# Refining a minibinder against an ATP-binding sugar transporter

The target was an ATP-binding sugar transporter, or possibly one domain of it.

Target sequence: MPLPLKKAVDSLFNRCGTIGNYQGRGVLFLLIEPDEVVGVGFVKAHTDTHFMKIRMSDAPDLAVGDTIETDAVTYRVHKEPVKDIHNLVWSVDVLCN

Starting binder: SRRMRLRRYRRQARRARARLRQMPSAEAQDLADDIQDAIYYIEDALEYGDESRLELLEIWAKKLLADARRIL

Modelled complex:
């Protein structure tokens, strides 16, 4: 029997997600990479913006300026988070340092 | 196209699931169950899906297939 949609989302994040620190808590996030551009002229080097998915259950009040920290990179929410049609997943533009 | 890629992943996932079901380990059976759920949602999304759901399902399917290759 298939899982309810929330459980499917949780399974996806558990298998595919990366752990970060959000407000002192461990949360799972996904980075959505654009099609890889192996471009001449350093296009990759000038791109600091990434798209991130975070479960709404992990960050119900996610807002512009919030950060998700990892050992290597801190991501900062750049634009107002957008909910999916099921209100389960945030889609956010983030900047990394 | 993304729909074509998802149909290809579904085909690969069905084959991987069949092989995992033949293995006695709990890890293999748990992975096969996850793949079965992913196939269900891929089929649903191809019929009714919005683009963002298809994107997430592609991410999920790729990871499941990579995990299957690790233990098959």
């Amino acid at each position: 029997m298939p899982l309810p949609l929330k459980k499917a989302v949780d399974s996806l994040f558990n298998r595919c997600g990366t752990i970060g620190n959000y407000q002192g808590r461990g949360v799972l996030f996904l980075l959505i990479e654009p099609d890889e551009v192996v471009g001449v002229g350093f296009v990759k080097a000038h791109t600091d913006t990434h798209f991130m998915k975070i479960r709404m259950s992990d960050a119900p009040d996610l807002a512009v300026g919030d950060t998700i920290e990892t050992d290597a990179v801190t991501y900062r929410v750049h634009k107002e988070p957008v909910k999916d049609i099921h209100n389960l997943v945030w889609s956010v533009d983030v900047l990394c340092n | 196209s993304r729909r074509m890629r998802l149909r290809r992943y579904r085909r690969q996932a069905r084959r991987a699931r069949a092989r995992l079901r033949q293995m006695p380990s709990a890890e293999a059976q748990d992975l096969a169950d996850d793949i079965q759920d992913a196939i269900y949602y891929i089929e649903d999304a191809l019929e009714y899906g919005d683009e963002s759901r298809l994107e997430l399902l592609e991410i999920w399917a790729k990871k499941l297939l990579a995990d299957a290759r690790r233990i098959l």

All structures and binding outcomes here were computed, not measured.

## Step 1: K63A

Lys63, in the binder's third helix, lay against the target's Arg15 and Cys16. With alanine there, the design was predicted to bind more weakly. Ala63 reached only Cys16, and the binder shifted, losing contacts with the target's Pro2 and Leu3. Lysine's long carbon chain probably supplied useful packing.

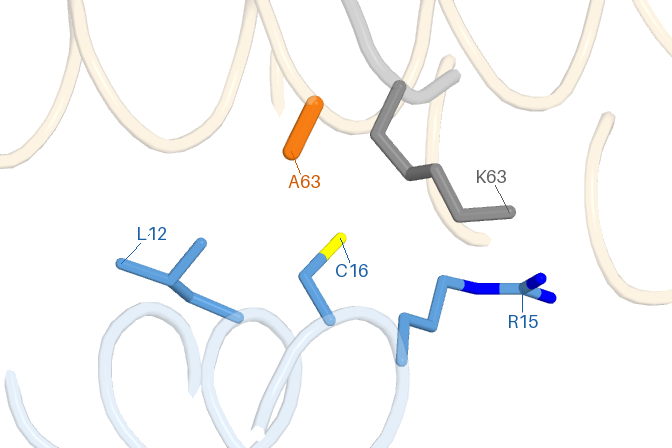
K63A, with the old side chain in gray, the new one in orange, and target residues Leu12, Arg15 and Cys16 in blue. Only one of the repeated predictions is pictured each time, with dashes for its possible hydrogen bonds; the discussion ignores those that don't recur across predictions.

## Step 2: K62R

The binder's neighboring Lys62 had no lasting contact with the target. Swapping it for arginine underperformed in silico. Arg62 found no partner either, so the contacts left the decline unexplained.

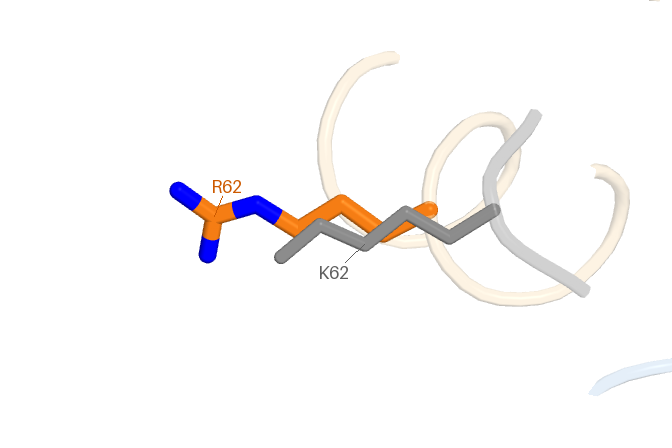
K62R, with no target residue near enough to draw.

## Step 3: Y40L, K63W, L64Q

In the binder's second helix, Tyr40 touched the target's Pro2; in the third, Lys63 and Leu64 both met target Arg15. The triple swap was predicted to bind far worse. No reliable binding arrangement emerged, and no single swap could be blamed.

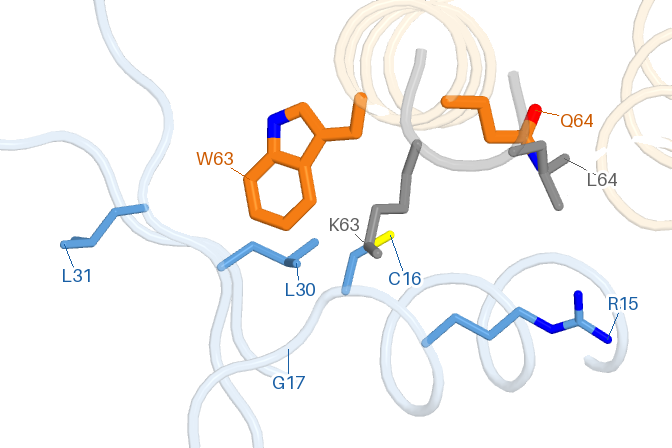
K63W and L64Q near target Arg15 and Cys16.

## Step 4: Y41L

Binder Tyr41 hydrogen-bonded to the backbone of the target's Leu3 and Leu5 and nestled against both, as well as Ala8. Leucine came out behind in the prediction. It touched only Leu5, and new polar contacts elsewhere did not compensate. The site probably favored tyrosine's broad ring, its hydroxyl, or both.

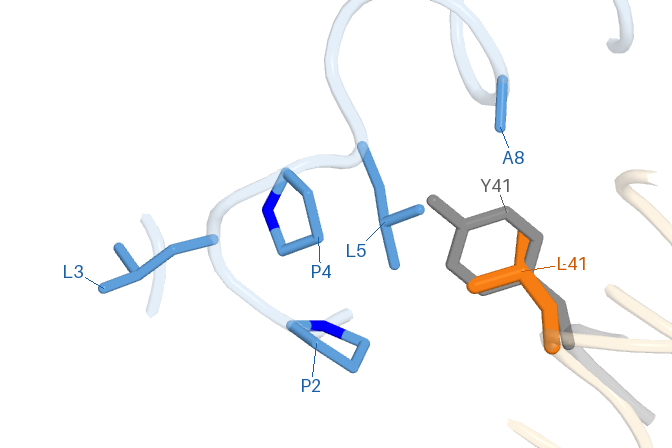
Y41L beside target Leu3, Leu5 and Ala8.

## Step 5: Y40F, Y41F, L64M

These swaps removed the hydroxyls from the binder tyrosines facing the target's N-terminal stretch and replaced Leu64, next to target Arg15. Together they were predicted to destabilize the complex greatly, and the binder could not be placed with confidence. Losing Tyr41's hydrogen bonds may have contributed, but that change was not isolated.

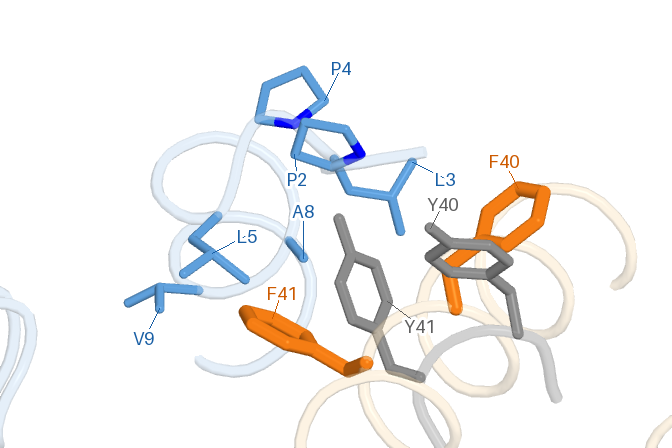
Y40F and Y41F near target Pro2, Leu3, Leu5 and Ala8.

## Step 6: L31Q, L56Y, K63I

Binder Leu31 grazed the target's Arg15, Leu56 leaned on its Lys53, and Lys63 covered its Arg15 and Cys16. The combination came out far behind in the prediction, with no trustworthy geometry to explain why. The starting design remained the running best.

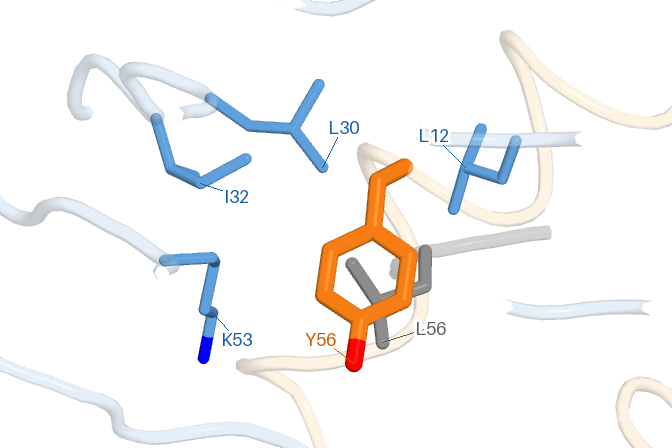
L56Y among target Leu12, Leu30, Ile32 and Lys53.

## Step 7: R53Q, I59V, L64V

All three sites lay in the binder's third helix: Arg53 had no stable partner, Ile59 touched target Cys16, and Leu64 touched target Arg15. This design was predicted to bind more tightly and became the running best.

The new contacts were light: Gln53 brushed the target's Asp84–His86 loop, Val59 its Leu30 and Ile32, and Val64 its Arg15. The binder shifted, giving Asp37 a salt bridge to target Lys7, while Tyr41 lost its hydrogen bond to target Leu3. Smaller side chains may have allowed a better seating, though no swap could be credited alone.

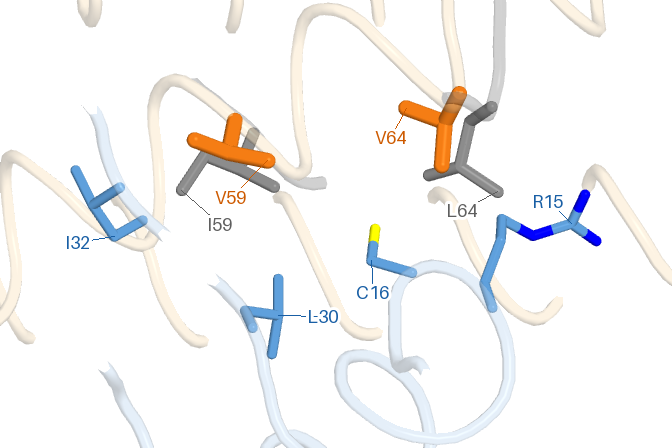
I59V and L64V near target Arg15, Cys16, Leu30 and Ile32.

## Step 8: R2P

Arg2, at the start of the binder's first helix, formed a salt bridge with target Asp35. Proline outperformed it in silico and was carried forward. The new residue made no persistent contact, while binder Asp44 gained one with target Leu5 and other contacts lapsed. Proline is often tolerated at a helix's beginning, but the contacts did not clearly explain the gain.

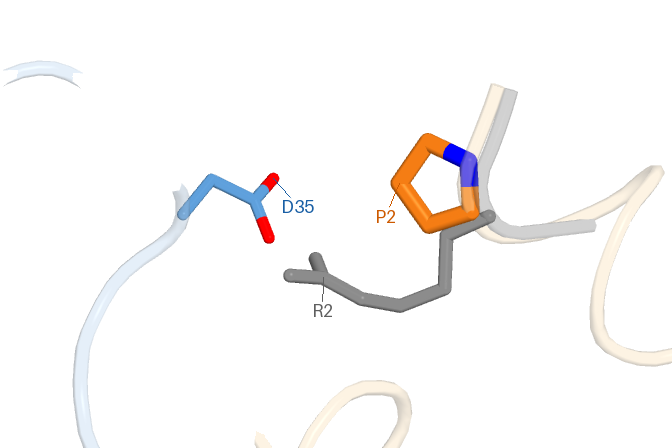
R2P with target Asp35.

## Step 9: D67K

Asp67, late in the binder's third helix, formed a salt bridge with target Arg15. Reversing its charge was predicted to destabilize the complex. Lys67 hydrogen-bonded to that arginine's backbone instead, and the binder moved, its Asp37 leaving target Ala8 and Ser11 and pairing with Arg15. An acid likely suited this positive neighborhood better.

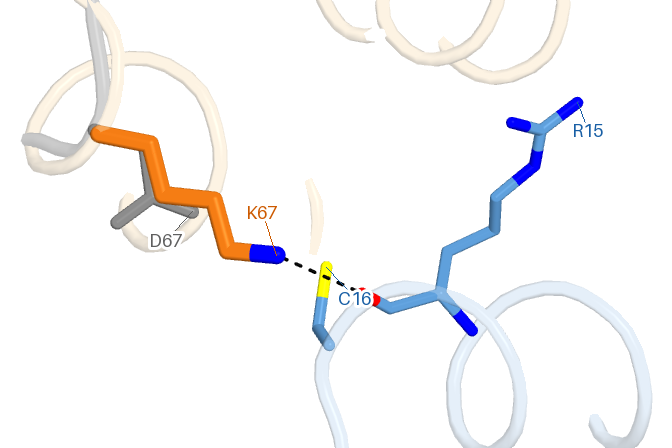
D67K near target Arg15 and Cys16, with the old binder laid onto the new pose.

## Step 10: D50Y, S52D, E55A

Asp50, in a binder loop, touched target Ile85 and sat near the like-charged Asp84. Binder Ser52 made a backbone hydrogen bond with target Lys53, and Glu55 skimmed target Ile32. The variant was predicted to bind worse.

Tyr50 lay against the target's Ile85 and His86, but Asp52 lacked serine's hydrogen bond and approached Asp84, perhaps just relocating the repulsion. Ala55 stayed in faint contact with Ile32. The separate effects were unresolved.

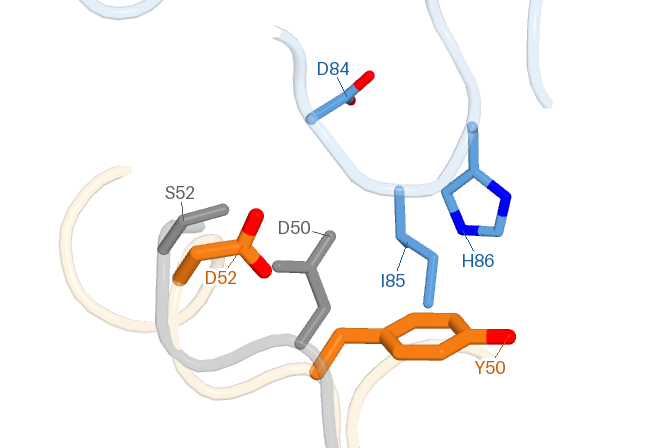
D50Y and S52D beside target Asp84, Ile85 and His86.

## Step 11: D37T

In the running best, the second helix's Asp37 paired with target Lys7, hydrogen-bonded to Ser11 and touched Ala8. With threonine, the design was predicted to bind far more weakly, and its placement became uncertain. Being uncharged, threonine could not keep the salt bridge, and its branching may also have strained the helix.

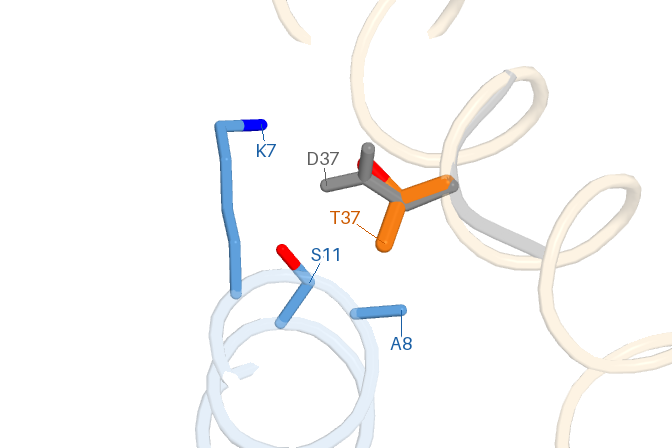
D37T near target Lys7, Ala8 and Ser11, with the variant laid onto the earlier design's pose.

## Step 12: W60F

Trp60, midway along the binder's third helix, rested on the target helix at Ala8, Ser11, Leu12 and Cys16. Phenylalanine came out far ahead in the prediction, giving a new running best. Phe60 traded the Ala8 contact for Arg15, and binder Val59 reached target Cys16. The smaller ring probably fitted this patch more snugly while remaining broad and hydrophobic.

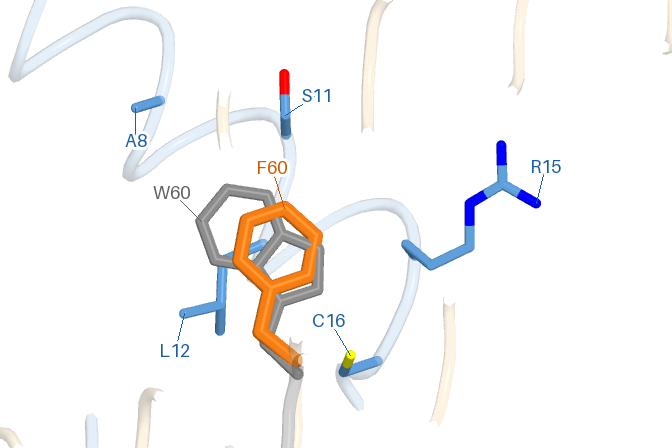
W60F against target Ala8, Ser11, Leu12, Arg15 and Cys16.

## Step 13: K63P

Binder Lys63 still lay across target Arg15 and Cys16. Proline here was predicted to bind much worse. Like alanine, it reached only Cys16, and the binder's distant Asp50 lost its hydrogen bond to target Ile85. Beyond the missing packing, a mid-helix proline likely distorted the backbone.

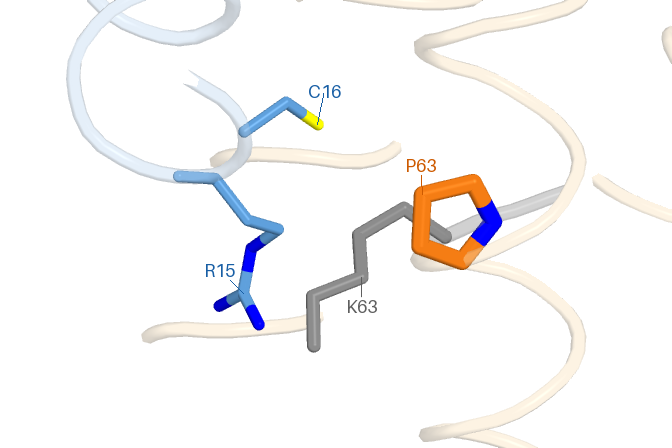
K63P beside target Arg15 and Cys16.

## Step 14: D44W

Asp44, in the binder's second helix, touched target Leu5 and hydrogen-bonded to His86. The tryptophan variant underperformed in silico. Trp44 retained only packing against His86, and binder Tyr48 and Asp50 lost interactions with target Ile85. The bulky ring may have pushed that target loop away.

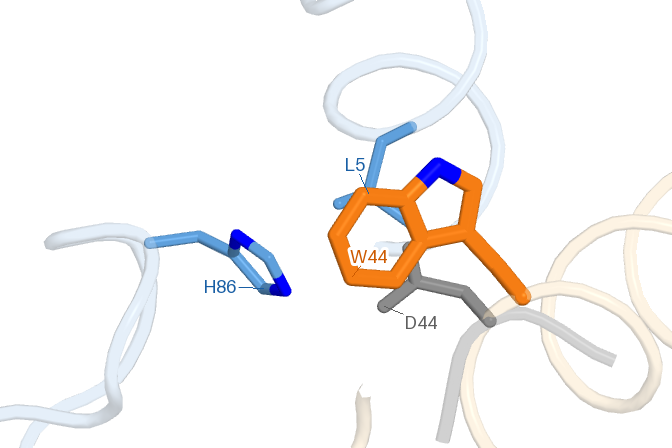
D44W with target Leu5 and His86.

## Step 15: D34E, S52D, F60L

The binder's Asp34 paired with target Arg15, Ser52 hydrogen-bonded to target Lys53, and Phe60 spanned the target helix from Ser11 to Cys16. Changing all three was predicted to destabilize the complex severely.

Glu34 kept the salt bridge, but Asp52 touched target Ile32 instead of Lys53, and Leu60 covered only Leu12 and Cys16. Binder Asp37 also lost target Ser11. Reduced coverage at position 60 was a plausible but unproven cause.

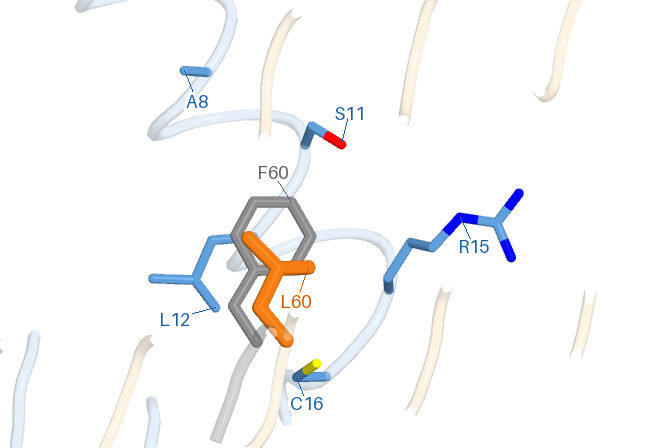
F60L near target Ser11, Leu12, Arg15 and Cys16.

## Step 16: D44V, L56E, K63V

Binder Asp44 engaged the target's Leu5 and His86; Leu56 sat among its Leu12, Leu30 and Lys53; and Lys63 met its Arg15 and Cys16. This set was predicted to bind far more weakly, yielding no dependable complex. Placing glutamate among leucines could have been costly, as could either valine.

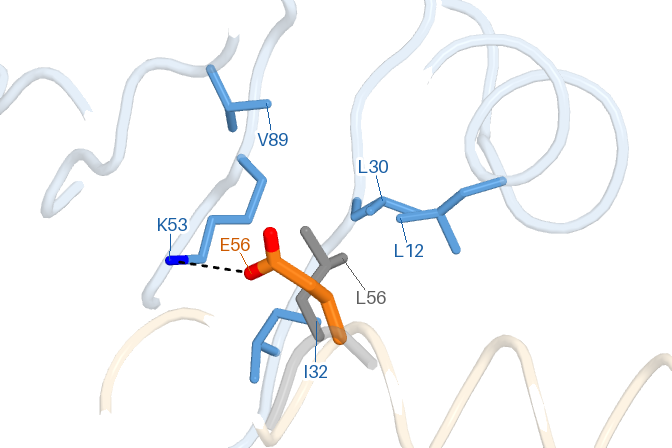
L56E among target Leu12, Leu30, Ile32, Lys53 and Val89.

## What the target wants from a binder

The best design overall came from step 12. It carried R2P, R53Q, I59V, W60F and L64V, and was predicted, with a confidently modelled interface, to bind far better than the start.

Final binder: SPRMRLRRYRRQARRARARLRQMPSAEAQDLADDIQDAIYYIEDALEYGDESQLELLEVFAKKVLADARRIL

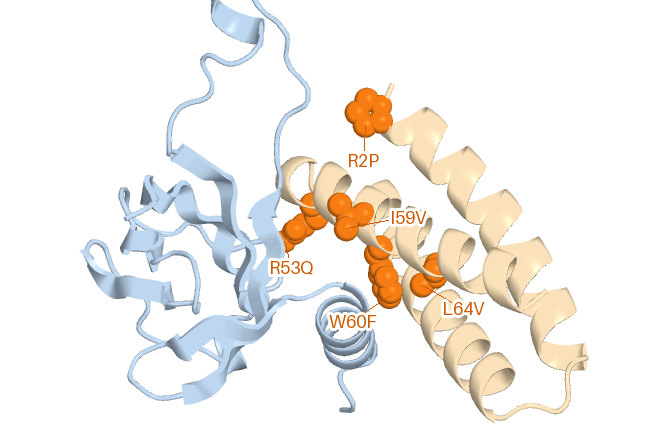
The final complex, with the target in pale blue, the binder in pale orange, and side chains that differ from the start as orange spheres.

The predictions favored hydrophobic coverage of the target's Leu5–Cys16 helix: binder Tyr41 over Leu5, Ala8, Val9 and Leu12, and phenylalanine rather than tryptophan at 60. Lysine's long chain suited position 63. Leu56 and the small Val59 and Val64 completed the packing, though none was tested alone.

Around this core, the predictions favored acids at binder position 37, facing target Lys7 and Ser11, and at 67, facing target Arg15, which also paired with binder Asp34. The compact, hydrogen-bonding Asp44 suited target His86.

They disfavored removing the charge at 37, reversing it at 67, leucine at 41, a bulky ring at 44, and alanine or proline at 63.